Designing a minibinder for a tomato TF-B3 domain protein

The target was a TF-B3 domain-containing protein from the tomato group, Solanum subgenus Lycopersicon. Its binding site consisted mostly of loops, with some strand and helix residues, and mixed hydrophobic side chains with polar and charged ones.

Target sequence: MTTIRLFGNNITVLRLFGVQFSPLNNNNVQQRDDRVMNMPDLLPPSLRLNIESVRGSEPVHMGRKYLENSDTNSSLSRFLIPAECATNLLQHMTESEREKIQSDDDKGIDISVMDPKGDLHNMKFTEWKSLKRLVFNRGWNKLVENNQLHKGDLLSLWHYRSFNNKPCFAVNIIPKPKQ

Starting minibinder, 77 residues: GIEDLIKAIIDFLEKMGDPEAIKIIEALENGDESPKDTLESLMDVLFVLFDSIDDENSPEYKEIEKLLKEGMAILDQ

All structures and binding outcomes here were computed, not measured. Each design added substitutions to the best binder so far, called the working design.

The first design changed Ala27 to Lys in binder helix 2 and Glu65 to Tyr in helix 4. Ala27 had no stable contact, while Glu65 hydrogen-bonded to target Asn73. This binder was predicted to engage far less tightly than the start. It could not be placed reliably on the target, leaving the cause unclear.

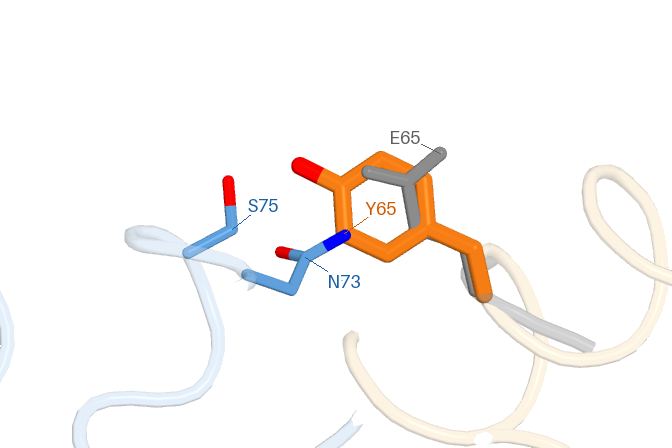
Glu65 to Tyr overlaid on the earlier pose, with the old side chain gray, the new one orange, and target Asn73 and Ser75 blue. Dashes in these pictures mark polar contacts in a single prediction; the text follows the consensus of the predictions, so the two can differ.

Next came Ile24 to Val and Glu65 to Gln. Ile24, in helix 2, rested against target Leu16 and Phe17, and Glu65 bonded to target Asn73. Against the start, this variant ranked far higher for predicted binding and became the working design. The binder shifted: Val24 met target Ile4, Gln65 kept the bond, and Asp44 gained a hydrogen bond to target Trp128. The smaller valine may have allowed better seating, though neither substitution was tested alone.

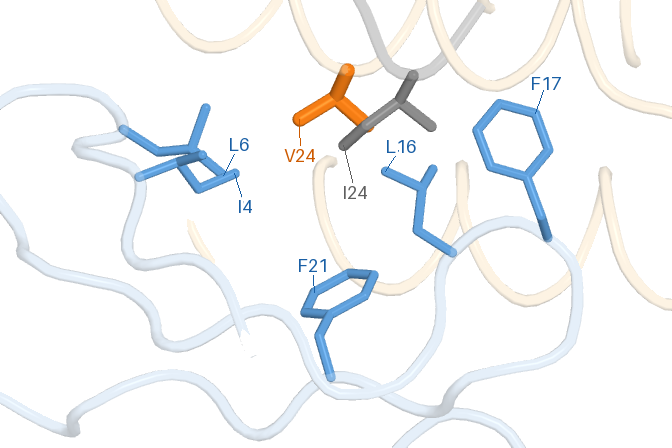
Ile24 to Val, with target Ile4, Leu6, Leu16 and Phe17.

Leu28 to Phe was paired with Glu40 to Asp. Leu28, in helix 2, had no lasting contact, and Glu40, in helix 3, lay near the like-charged target Asp106. The computed effect on binding was detrimental. Phe28 found no partner and Asp40 only grazed the target. Despite gains elsewhere, links to target Trp128 and Arg138 disappeared, which may explain the decline.

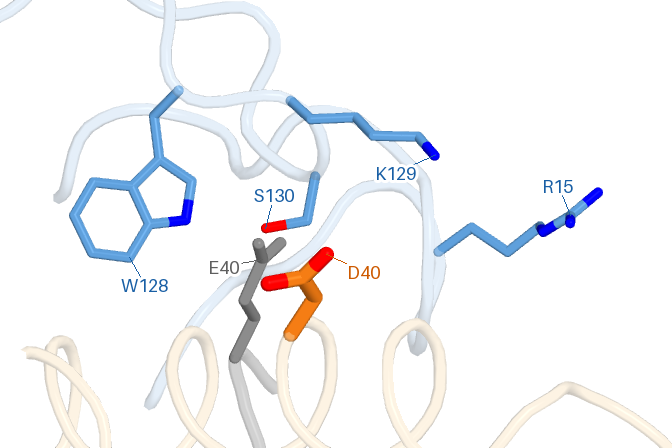
Glu40 to Asp, with target Trp128, Lys129 and Ser130.

Another design changed Phe47 to Tyr and Lys69 to Met. Phe47, in helix 3, sat against target Ser70, Arg78 and Trp128, and Lys69, in helix 4, against target Ser75. The prediction classed the pair as strongly affinity-reducing. Met69 kept its contact, but the binder moved, Tyr47 and Met72 lost target Trp128, and hydrogen bonds from Asp51 and Gln65 broke. Tyrosine's added hydroxyl may have been hard to accommodate.

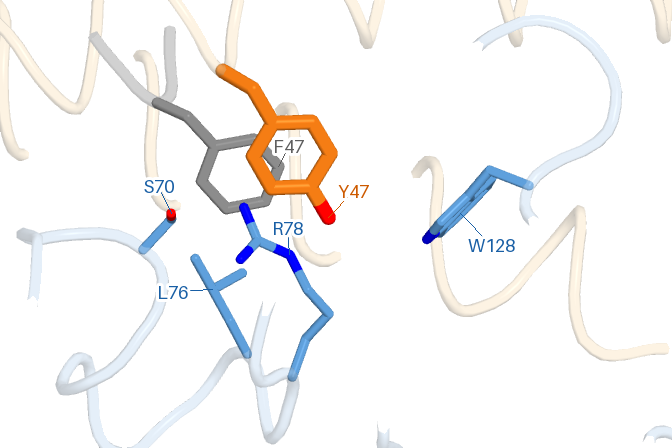
Phe47 to Tyr, with target Ser70, Arg78 and Trp128.

Phe47 to Tyr was then combined with Asp76 to Glu, replacing a helix 4 residue salt-bridged to target Arg138. This binder was expected to hold far less tightly than the working design. Tyr47 retained phenylalanine's partners, but Glu76 lost the bridge, and Asp44 and Leu75 parted from target Trp128. Both tyrosine designs thus disturbed contacts with that tryptophan, casting suspicion on the hydroxyl without isolating it.

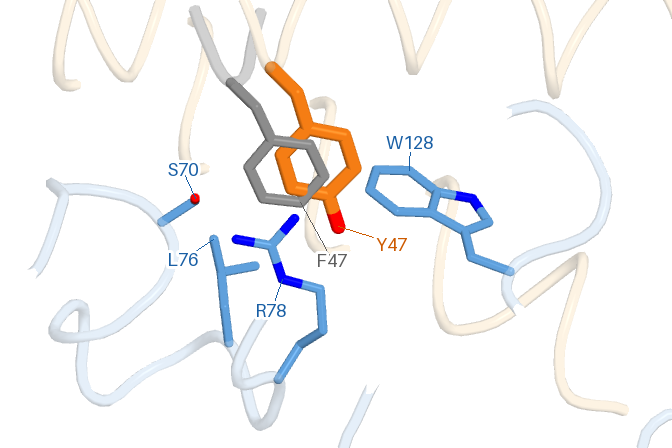
Phe47 to Tyr, with target Ser70, Leu76, Arg78 and Trp128.

Ser41 to Leu and Ser52 to Phe enlarged helix 3 residues that brushed target Ser130 and Lys151, respectively. Compared with the working design, the variant ranked far lower for modelled binding. Leu41 reached target Phe7 and Phe52 reached target Gly18, but the pose changed, suggesting that the bulk displaced a better arrangement.

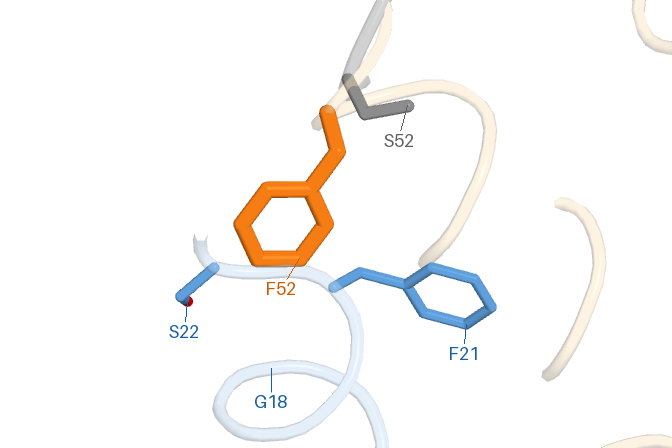
Ser52 to Phe, with target Gly18, Phe21 and Ser22.

Leu28 to Arg and Glu40 to Gln revisited the unengaged leucine and the acid near target Asp106. The predicted effect was roughly neutral, and the working design stayed. Arg28 met target Phe7, while Gln40 touched target Trp128 and hydrogen-bonded to the target's Ser130 backbone. The cost of stripping water from these polar groups may have offset the new contacts.

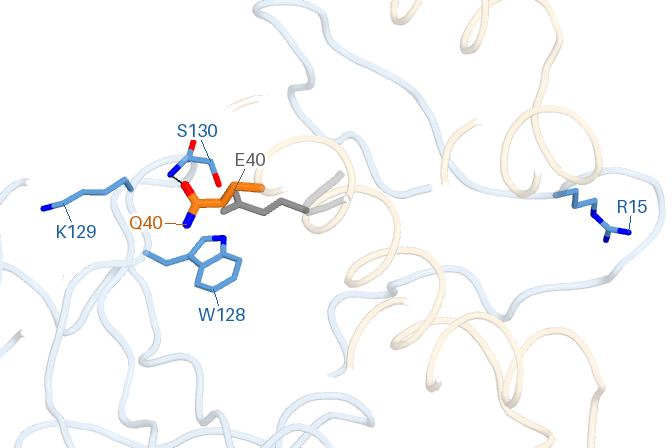
Glu40 to Gln, with target Trp128, Lys129 and Ser130.

Asp51 to Ile came with Gln65 to Asn. Asp51, in helix 3, lay near target Glu68 and hydrogen-bonded to target Asn69, Ser70 and Lys151, while Gln65 bonded to target Asn73. The calculation marked the pair as sharply affinity-reducing. No dependable pose emerged. Isoleucine cannot make aspartate's side-chain hydrogen bonds and asparagine has less reach than glutamine, so either could have been responsible.

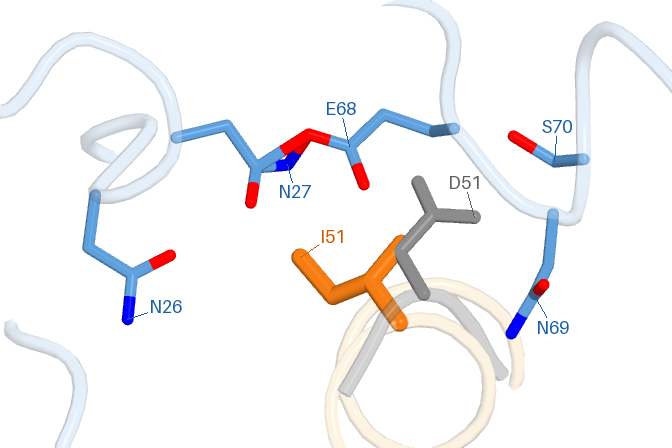
Asp51 to Ile overlaid on the earlier pose, with target Glu68, Asn69 and Ser70.

The next design changed Ala21 to Arg and Lys36 to Gln. Ala21, in helix 2, had no regular partner, whereas Lys36, in helix 3, formed a salt bridge with target Asp106. The binder was predicted to engage much less tightly than the working design. Neither new residue held a contact, the pose shifted, and Asp51 lost its bond to target Asn69. Removing the charge pair plausibly contributed.

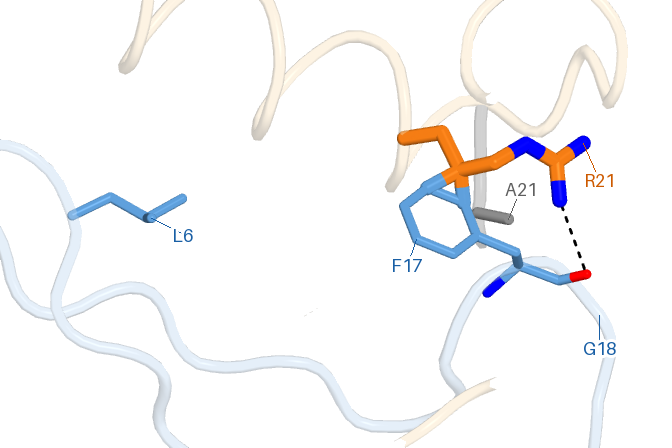
Ala21 to Arg, with target Leu6, Phe17 and Gly18.

Phe47 to Met and Met72 to Phe swapped side chains between helices 3 and 4. Both old residues touched target Trp128, and Phe47 also met target Ser70 and Arg78. This variant ranked above the working design for predicted binding and replaced it. Met47 kept those partners, Phe72 spanned target Leu76, Arg78 and Trp128, and Glu40 gained a hydrogen bond to the target's Ser130 backbone. A flexible chain beside the relocated ring probably covered this patch more fully.

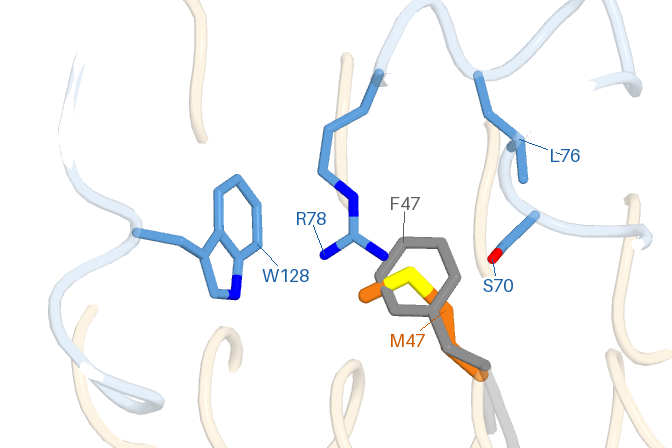
Phe47 to Met, with target Ser70, Leu76, Arg78 and Trp128.

Glu20 to Tyr and Ser41 to Trp followed. Glu20, in helix 2, had no persistent contact, and Ser41 now skimmed target Phe7. The computed effect on binding was strongly detrimental. Tyr20 met target Val13, and Trp41 spread across target Ile4, Arg5, Leu6, Ser130 and Leu131, while Glu40 lost its new bond. As with leucine earlier, binder position 41 may have been overfilled.

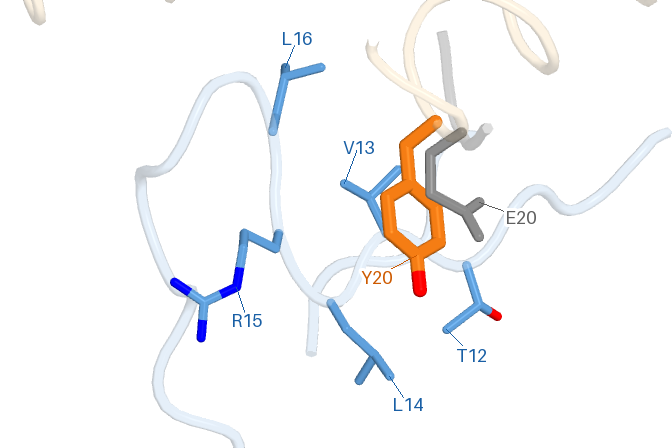
Glu20 to Tyr, with target Val13, Arg15 and Leu16.

Glu20 to Asp and Phe72 to Ile altered the same free glutamate and the ring spanning target Leu76, Arg78 and Trp128. The pair was predicted to reduce affinity greatly. Asp20 reached target Arg15 and Leu16 in a shifted pose, but Ile72 retained only target Leu76, and Glu40 and Asp44 lost hydrogen bonds. Isoleucine apparently lacked the ring's reach.

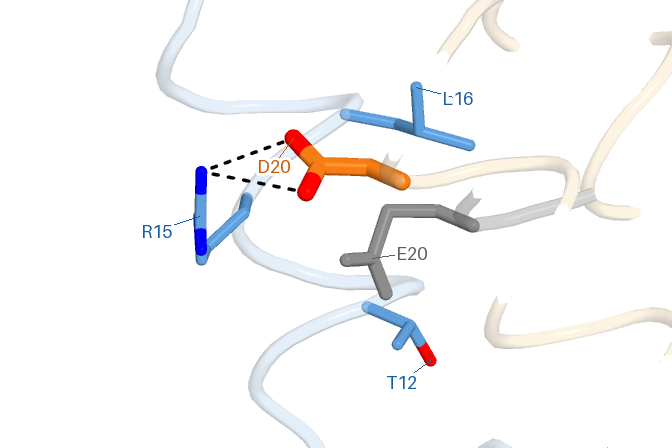
Glu20 to Asp, with target Thr12, Arg15 and Leu16.

Asp18 to Glu accompanied Phe72 to Leu, another replacement of that ring. Asp18, in a binder loop, lay against target Leu16 and Phe17 and bonded to the latter's backbone. This binder was modelled as engaging far less tightly than the working design. Glu18 lost those contacts, and Leu72, like isoleucine, kept only target Leu76. Either loss could have mattered.

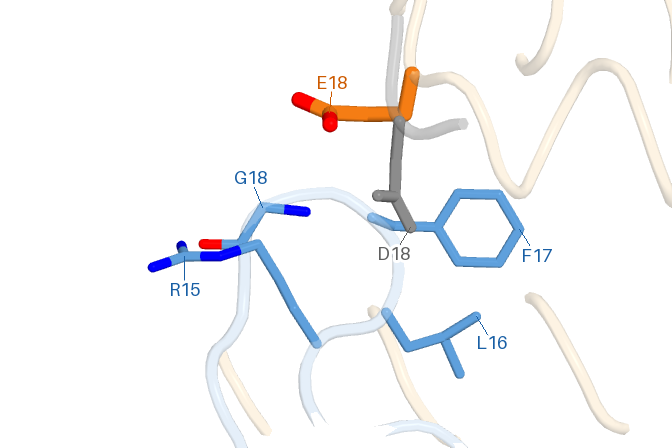
Asp18 to Glu, with target Leu16 and Phe17.

Val45 to Ala and Met47 to Leu both fell in helix 3. Val45 touched target Leu16, and Met47 touched target Ser70, Arg78 and Trp128. Beside the working design, the variant ranked far lower for predicted binding. Both replacements made only glancing contact, suggesting that alanine was too small and branched leucine the wrong shape.

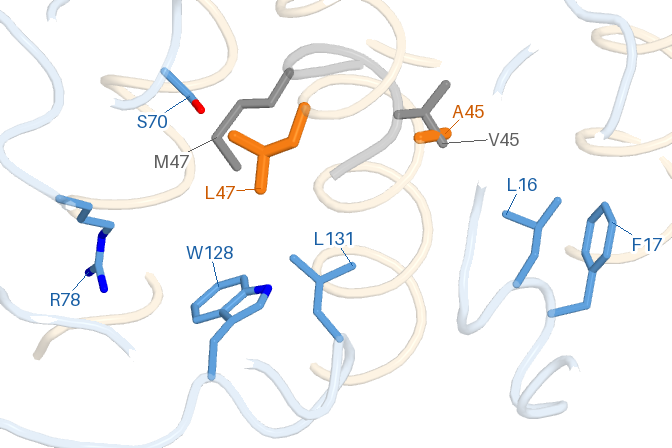
Val45 to Ala and Met47 to Leu, with target Leu16, Ser70, Arg78 and Trp128.

Leu68 to Arg and Lys69 to Glu changed helix 4 neighbors resting on target Leu76 and Ser75, respectively. The prediction classed them as strongly affinity-reducing. No reliable placement was found, so the reason is uncertain, but a charged arginine would be an awkward partner for the target's leucine.

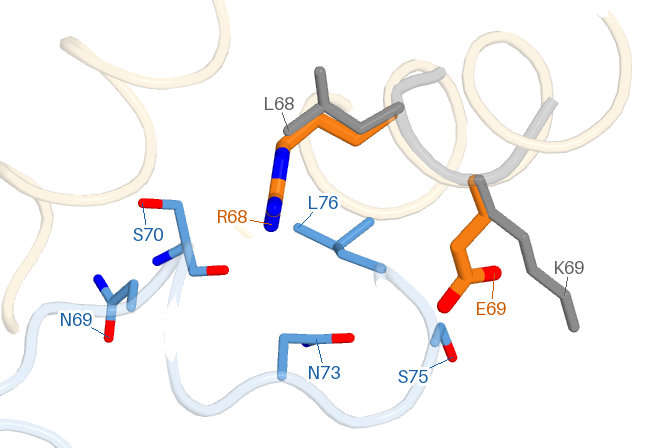
Leu68 to Arg and Lys69 to Glu overlaid on the earlier pose, with target Ser75 and Leu76.

The best design overall carried Ile24 to Val, Glu65 to Gln, Phe47 to Met and Met72 to Phe. It ranked far above the start for predicted binding, with a confidently modelled interface.

Final sequence: GIEDLIKAIIDFLEKMGDPEAIKVIEALENGDESPKDTLESLMDVLMVLFDSIDDENSPEYKEIQKLLKEGFAILDQ

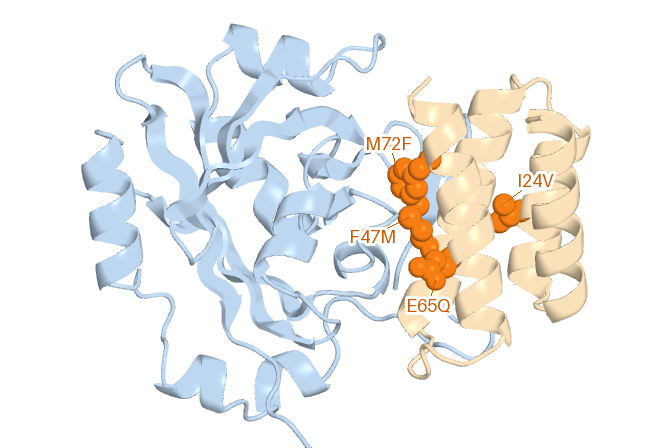
The final complex, with the target pale blue, the binder pale orange and the substituted side chains as orange spheres.

The predictions favored a binder that covered target Leu76, Arg78 and Trp128 with hydrophobic side chains: flexible Met47 and aromatic Phe72, supported by Phe50, Leu68 and Leu75. At another patch, target Leu6, Leu16 and Phe17 took the binder's aliphatic Val24, Val45, Val48 and Leu49, with the short Asp18 bonding alongside. Polar binder residues completed the interface: Asp51 at target Asn69 and Ser70, Tyr61 and Gln65 at target Asn73, Glu40 and Asp44 at target Ser130, and Asp54 at target Lys151.

Because substitutions came in pairs, individual warnings remain tentative. The predictions disfavored binders with bulk at position 41, tyrosine or leucine at 47, branched aliphatic chains at 72, a charge at 68, or isoleucine at 51. They tended to favor preserving the hydrogen bonds and the fit around target Trp128 over simply adding contacts.